Minibinder design against a bacterial pyridoxamine 5'-phosphate oxidase family protein

The target was a bacterial protein of the pyridoxamine 5'-phosphate oxidase family, possibly a single domain of it. The binder was a 93-residue minibinder.

Target sequence: MLEPKLIEILTTPPDAAVAIATQGRGGAHLVNSWNSYIEVYEGDKLLVPVGRMEQTEKNLREDPRILVTICHRDVEGWHYKGTGFLIRGEGVFVKEGPPYEIIKGRFPWARAALVIKVGEVEQTL

Starting binder sequence: SEEERERAENAEELQDAVYLLANLAGFTDKDFGLEPARDRVSYISRRASPDDTELQSKLSRAKALIAQMEQVAESPNIDDAELERLARQAESI

Structure prediction before any mutation:
């Protein structure tokens, strides 16, 4: 089950950028999403709608490790307003099944869902 | 043509499943990697023309490999060396 503060970031407007990193042969590759785009699935997974993310997909085929970072200025942190998280996990792209159907229902433009199985979660602010 | 497009899509989707199998040893949760590959092979199997003999041969090999990997992954003490051996066989599909 994901930490309540992380859920708060994912559900608090306005939109905050999410960075998603994967490991490729030529080094790290980063793409962005938004906190409001992310669905929590089965208590330990994050679903992200995929538009392009072609290099991300290629990287995950060879190495499933994924890093996600997000900060939100309006969510209370340890000492100040503003908090963030580093998430380590494993990712796969899916183009059928319930995670895909959930994502496709909200985002008709999505070609796939990125399913992130969350391993470690670290609050950073 | 529509037939050529569908055949190309099936081949591409099977290759995606093969990539997952070839990298399965890199997953901490083996079932998280196997499930999408199994689902994709099943989806393609329902749509593939029986006349596409190359695809049917690859589907048969993928199904056999998935079954072997599932058996290894069900062990309480996963034999990582055996799983790596099977993952390398996936590269030849």
């Amino acid at each position: 089950m994901l930490e309540p503060k992380l859920i708060e970031i994912l559900t608090t407007p306005p939109d905050a950028a999410v960075a998603i990193a994967t490991q490729g042969r030529g080094g790290a590759h980063l793409v962005n999403s938004w906190n409001s785009y992310i669905e929590v699935y089965e208590g330990d997974k994050l679903l992200v709608p995929v538009g392009r993310m072609e290099q991300t997909e290629k990287n995950l085929r060879e190495d499933p490790r994924i890093l996600v970072t997000i900060c939100h200025r309006d969510v209370e942190g340890w000492h100040y307003k503003g908090t963030g998280f580093l998430i380590r996990g494993e990712g796969v792209f899916v183009k059928e099944g319930p995670p895909y159907e959930i994502i496709k229902g909200r985002f008709p433009w999505a070609r796939a869902a990125l399913v992130i199985k969350v391993g470690e979660v670290e609050q950073t602010l | 043509s529509e037939e050529e497009r569908e055949r190309a899509e099936n081949a591409e989707e099977l290759q995606d499943a093969v990539y997952l199998l070839a990298n399965l040893a890199g997953f901490t949760d083996k079932d998280f990697g196997l499930e999408p590959a199994r689902d994709r092979v099943s989806y393609i199997s329902r749509r593939a023309s029986p006349d596409d003999t190359e695809l049917q041969s690859k589907l048969s090999r993928a199904k056999a490999l998935i079954a072997q990997m599932e058996q290894v992954a069900e062990s309480p003490n996963i034999d990582d060396a055996e799983l790596e051996r099977l993952a390398r066989q996936a590269e030849s599909i």

The site on the target ran from a helix bearing R61 and E62, past the loop residue P64, across strands carrying E90, V92 and K117, to a loop bearing K95 and E96. The binder faced it with helix 1, helix 2 and the loop between them. In that binder loop, F27 and F32 lay against the target's strands.

All structures and binding effects described here were computed, not observed in experiments. Each trial was made on the parent sequence, meaning the best design up to that point, and was compared with it.

Trial 1. The edit was E to L at position 13. Modelled in complex with the target, the variant was seemingly a weaker binder. E13, on helix 1, had no stable contact with the target, and with leucine there the binder could not be placed reliably. No lost contact explained the result, and the edit was dropped.

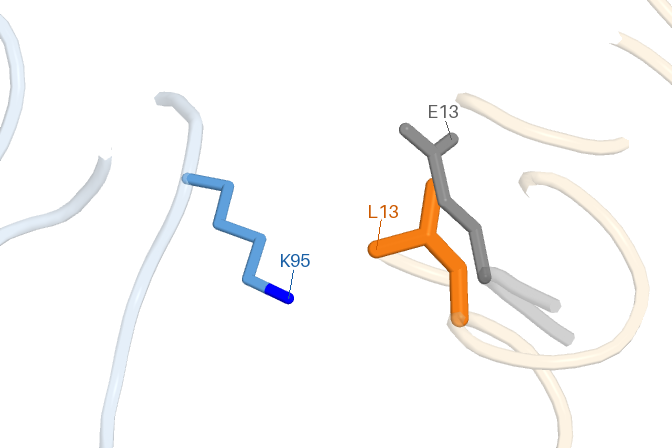
E to L at position 13 near the target's K95, with the old side chain in gray, the new one in orange and target residues in blue. Only one of the repeated predictions is pictured each time, with dashes for its possible hydrogen bonds; a bond that most other predictions lack is treated as absent in the text.

Trial 2. The edit was Y to R at position 43. Against the parent sequence, this variant was probably the weaker binder. Y43, on helix 2, had not engaged the target consistently, and the arginine variant had no dependable docked structure. The new charge may have crowded the binder's R40, which already formed a salt bridge with the target's E96. Tyrosine was retained.

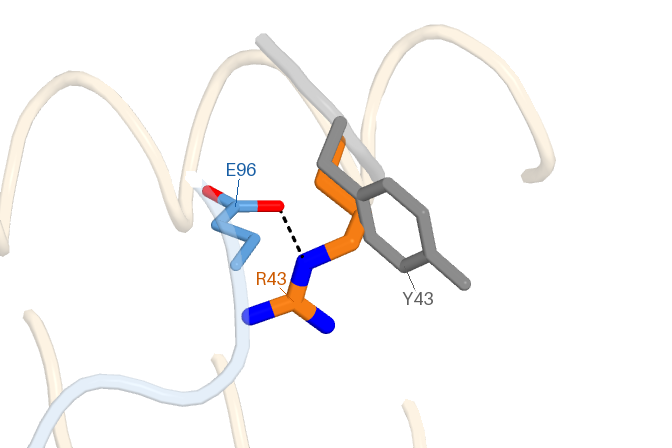
Y to R at position 43, shown with the target's E96.

Trial 3. The edit was N to Y at position 23. It was predicted to hinder binding. N23, on helix 1, had rested against the target's E62, whereas the variant's placement was uncertain. A bulky ring plausibly suited this spot less well than a small polar amide. The edit was discarded.

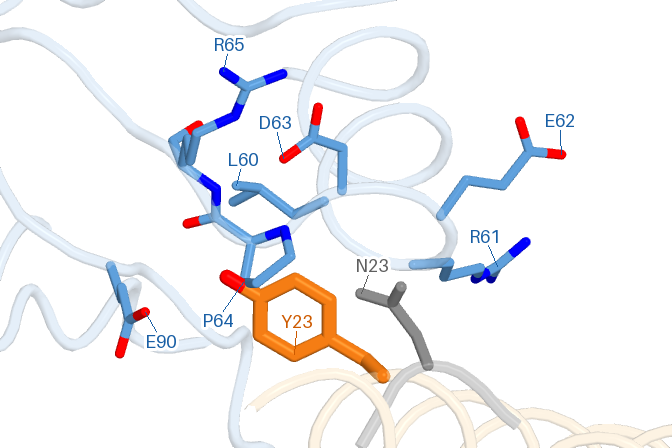
N to Y at position 23, overlaid on the parent's pose, with target residues including R61, E62 and P64.

Trial 4. The edit was F to N at position 27. In the modelled complex, the variant appeared to be a weaker binder. The loop residue F27 had covered the target's P64, E90 and V92, and without it no convincing binding mode emerged. Asparagine probably offered too little nonpolar surface for the proline and valine. Phenylalanine stayed.

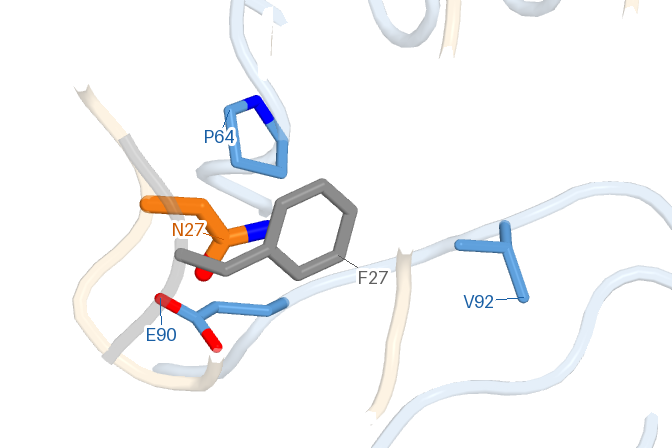
F to N at position 27, overlaid on the parent's pose, with the target's P64, E90 and V92.

Trial 5. The edit was G to K at position 26. Compared with the parent sequence, the variant was probably the stronger binder. G26, at the end of helix 1, had only grazed the target's P64 and E90. Lysine hydrogen-bonded to the backbone of the target's E62 and lay against P64, so its long chain and polar tip both seemed useful. That apparently outweighed a lost contact between the binder's P36 and the target's V94. The variant became the parent sequence.

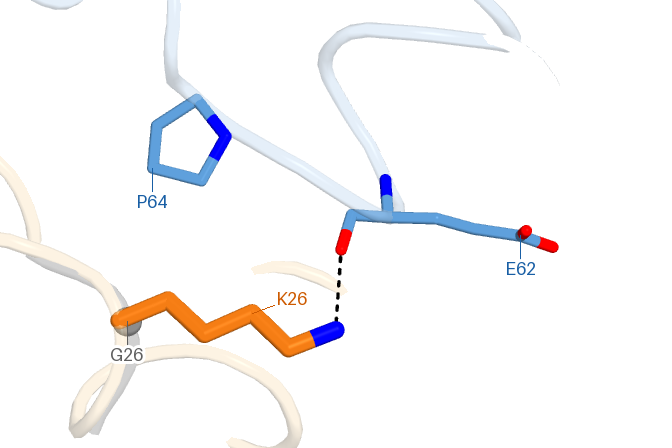
G to K at position 26, shown with the target's E62 and P64.

Trial 6. The edits were N to V at position 23 and R to Q at position 40. Together they were predicted to hinder binding severely. N23 had hydrogen-bonded to the backbone of the target's R61 and leaned on E62, while R40, on helix 2, had paired with the target's E96. Valine has no side-chain hydrogen bonding and glutamine has no charge, and the variant did not dock reliably. The cost could not be divided between the edits, and neither was kept.

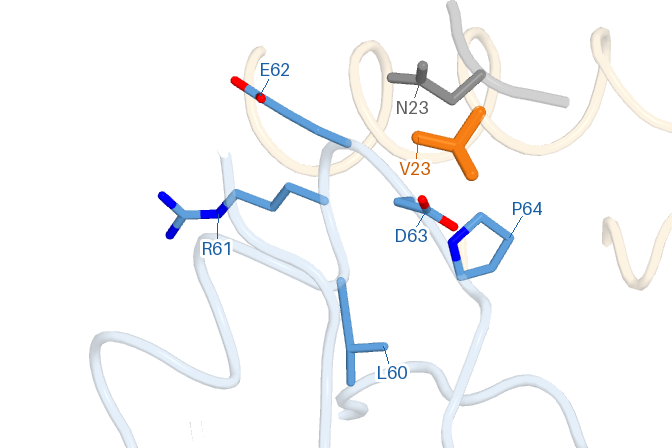
N to V at position 23, overlaid on the parent's pose, with target residues including R61, E62 and P64.

Trial 7. The edits were T to E at position 28 and Y to N at position 43. Modelled with the target, the variant was seemingly a stronger binder. In the binder's loop, E28 gave up the threonine's side-chain hydrogen bond to the target's E90 but kept the backbone one, and neighbouring D29 gained a backbone hydrogen bond to E90. N43 just brushed the target's E96, where tyrosine had made no lasting contact. The loop may have settled better against the strand, though neither edit could be credited alone. Both were carried forward.

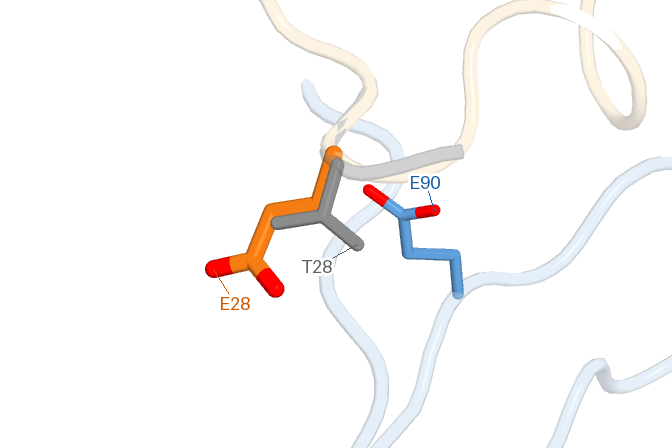
T to E at position 28, shown with the target's E90.

Trial 8. The edits were D to V at position 16 and E back to T at position 28. Against the parent sequence, this was probably a much weaker binder. D16, on helix 1, had formed salt bridges with the target's R61 and K95, despite lying near the like-charged E57. E28 had held the target's E90 through its backbone. The variant had no trustworthy pose. Losing the aspartate's charge was a plausible cause, but the reversion could have contributed. Both edits were dropped.

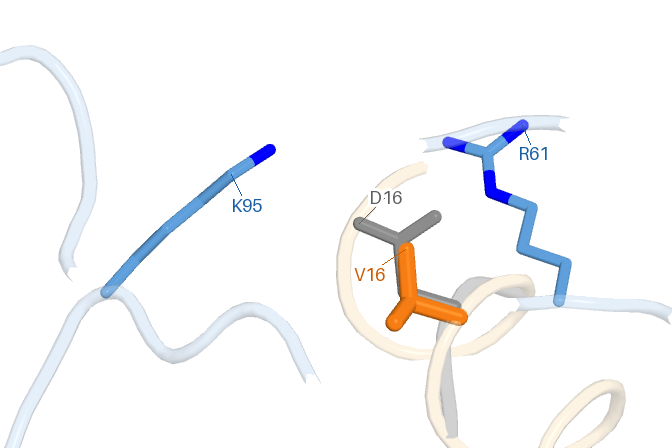
D to V at position 16, overlaid on the parent's pose, with the target's R61 and K95.

Trial 9. The edit was P to L at position 36. It was expected to hinder binding greatly. P36, in helix 2, had by then been sitting against the target's V92, and the leucine variant could not be placed with confidence. Leucine is also nonpolar, so the cause may have been its bulk or the loss of proline's restraint on the backbone. Proline remained.

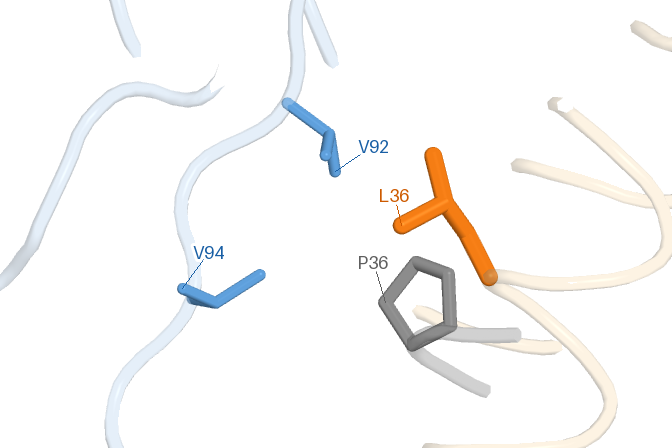
P to L at position 36, shown with the target's V92 and V94.

Trial 10. The edit was E to S at position 12. In the modelled complex, the variant seemed no different as a binder. Neither side chain made a persistent contact from this helix 1 position, which probably explained the indifference. The parent sequence was unchanged.

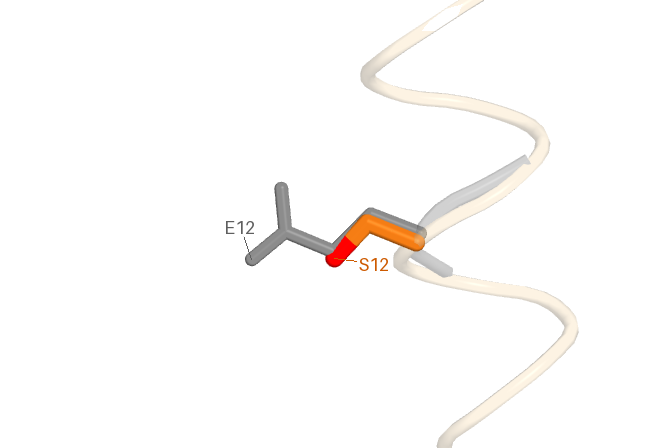
E to S at position 12, with no target residue close enough to be drawn.

Trial 11. The edits were E to L at position 13 and R to I at position 40. Relative to the parent sequence, the variant was probably the stronger binder. L13 lightly touched the target's K95 and E96, where glutamate had made no stable contact. I40 only skimmed E96, losing the arginine's packing and salt bridge, but the binder's R47 took up a salt bridge with that residue. The binder's P36 lost contact with the target's V92. Leucine alone had been unfavorable in trial 1, so its effect apparently depended on I40 or on the edits adopted in between. Both edits entered the parent sequence.

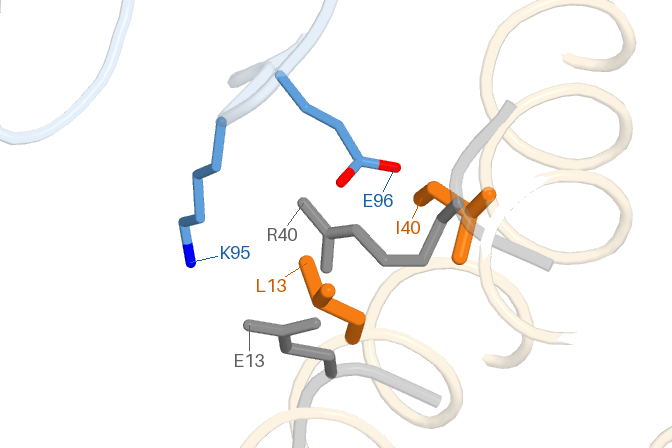
R to I at position 40 and E to L at position 13, shown with the target's K95 and E96.

Trial 12. The edit was D to H at position 29. It was predicted to hinder binding. Histidine preserved the loop's backbone hydrogen bond to the target's E90, but merely rested against the target's K117, with which aspartate had formed a salt bridge. The negative charge therefore seemed to matter here. The edit was not kept.

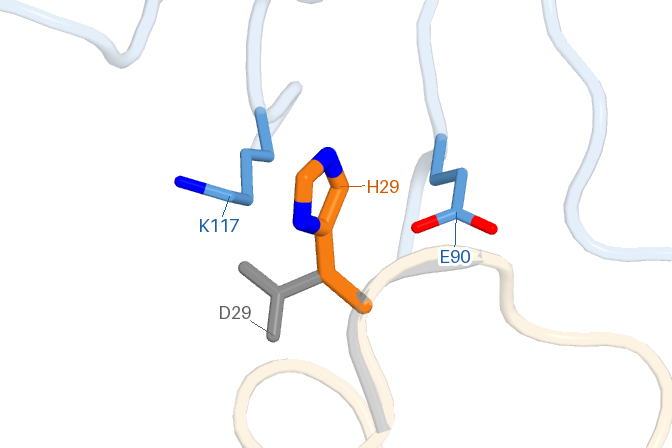
D to H at position 29, shown with the target's E90 and K117.

Trial 13. The edit was N to R at position 43. Modelled in complex, the variant was seemingly a far weaker binder. N43 had packed against the target's E96 and hydrogen-bonded to it. Arginine kept the packing and made a salt bridge, but the binder's R47 lost its own bridge to E96. As may have happened in trial 2, arginine here perhaps competed with a neighbouring arginine, although that exchange hardly explained so large a drop. Asparagine was retained.

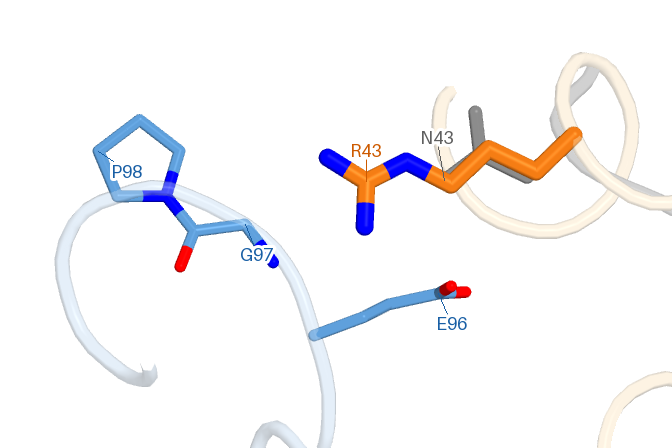
N to R at position 43, shown with the target's E96, G97 and P98.

Trial 14. The edit was F to V at position 27. Against the parent sequence, the variant was probably much the weaker binder. The ring had spanned the target's P64, E90 and V92, and with valine no reliable complex was found. Taken with trial 4, this suggested that the patch needed size and shape as well as nonpolar character. The edit was discarded.

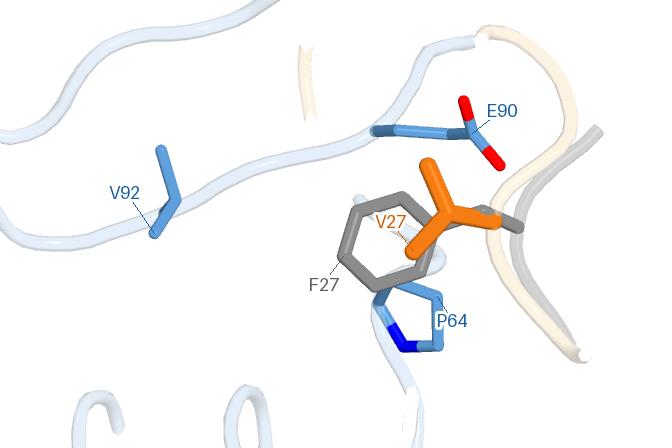
F to V at position 27, shown with the target's P64, E90 and V92.

Trial 15. The edit was E to R at position 9. It was predicted to help binding. E9, on helix 1, had no regular partner on the target, whereas arginine formed a salt bridge with the target's E96. The binder's P36 also regained contact with the target's V92. Reaching in from the other helix, R9 left the bridge from the binder's R47 intact, so it likely added to the attraction. The variant became the parent sequence.

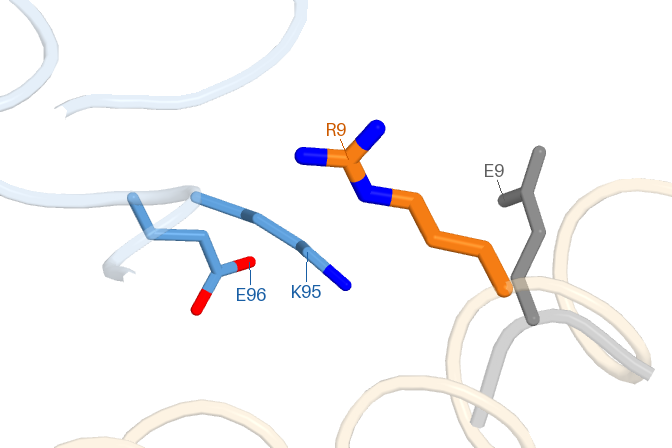
E to R at position 9, shown with the target's K95 and E96.

Trial 16. The edits were L to N at position 13 and E to Y at position 28. In modelling, the variant appeared to be a much weaker binder. L13 had been packed against the target's K95 and E96, and E28 had made its backbone hydrogen bond to the target's E90. The variant's position on the target was unresolved. Reduced nonpolar contact at 13 or a bulky ring in the loop could each have been responsible. Neither edit was kept.

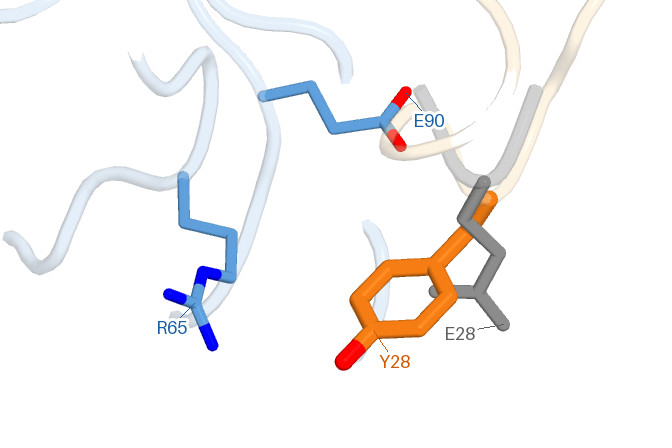
E to Y at position 28, shown with the target's R65 and E90.

Trial 17. The edits were L to V at position 13 and F to M at position 27. Compared with the parent sequence, this was probably a far weaker binder. Of leucine's partners on the target, K95 and E96, valine only grazed E96. Methionine kept the target's P64 but lost E90 and V92. The binder's N23 shifted its hydrogen bond from the backbone of the target's R61 to that of L60, and the binder's P36 came off V92. A regained salt bridge from the binder's D16 to R61 apparently did not make up for the thinner packing. The edits were not tested separately, and both were dropped.

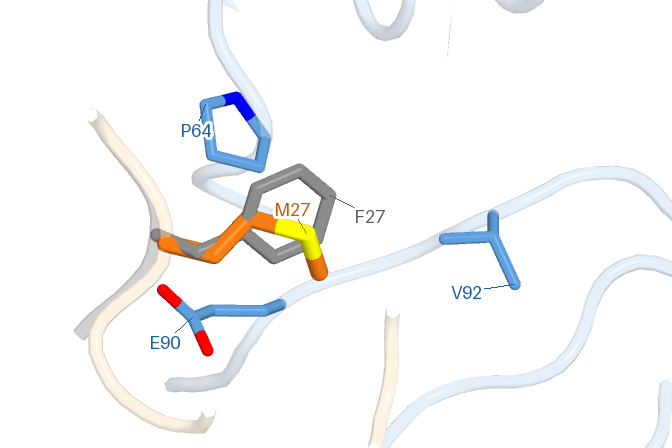
F to M at position 27, shown with the target's P64, E90 and V92.

Trial 18. The edits were K to Y at position 26 and E to K at position 28. The pair was predicted to hinder binding. Y26 still lay on the target's P64 but lost the lysine's hydrogen bond to the backbone of E62. K28 kept the backbone hydrogen bond to the target's E90 and gained no salt bridge from its reversed charge, while the binder's D16 regained one with the target's R61. The missing bond at 26 was a possible cause, though it was not isolated. The parent sequence stood.

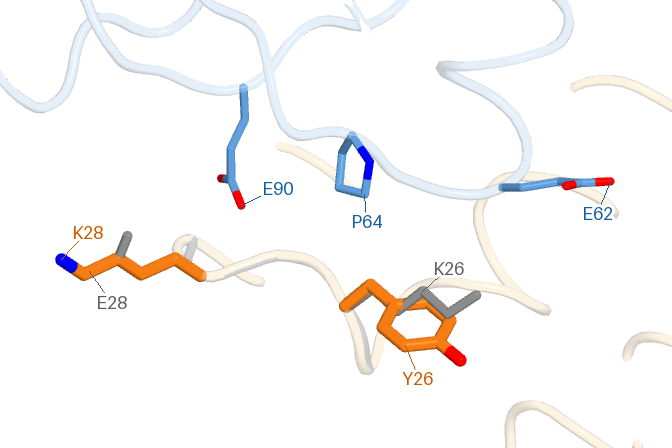
K to Y at position 26 and E to K at position 28, shown with the target's E62, P64 and E90.

The best design overall came from trial 15. It carried E to R at position 9, E to L at 13, G to K at 26, T to E at 28, R to I at 40 and Y to N at 43. It was predicted to bind far better than the starting design, and its interface was modelled with confidence.

Final binder sequence: SEEERERARNAELLQDAVYLLANLAKFEDKDFGLEPARDIVSNISRRASPDDTELQSKLSRAKALIAQMEQVAESPNIDDAELERLARQAESI

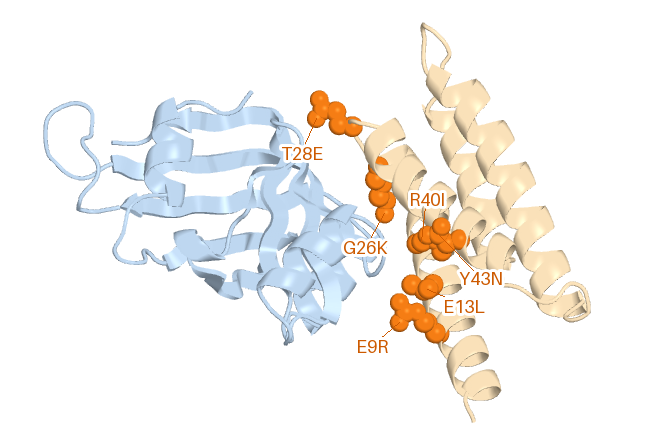
The whole final complex, with the target in pale blue, the binder in pale orange and the side chains that differ from the start as orange spheres.

For this target, the predictions favored a nonpolar centre with well-placed polar groups around it. The binder's F27 covered the target's P64, E90 and V92, and every variant that replaced it fared worse. The binder's L20, F32 and P36 also met V92, with F32 extending to K45, V115 and K117, while Y19 lay on the target's R61. Of these four, only P36 was edited, and proline was preferred to leucine.

Around that centre, the models favored hydrogen bonds from the binder's N23 and K26 to the target's backbone at R61 and E62, and from the binder's backbone at 28 and 29 to the target's E90. They favored aspartate at binder position 29, opposite the target's K117, and less certainly at 16, opposite K95. The target's E96 was best served by arginines at binder positions 9 and 47 and asparagine at 43, with L13 alongside in a design that also had I40. The predictions argued against smaller side chains at 27, tyrosine at 23, leucine at 36, histidine at 29 and arginine at 43, even where that arginine made a salt bridge of its own.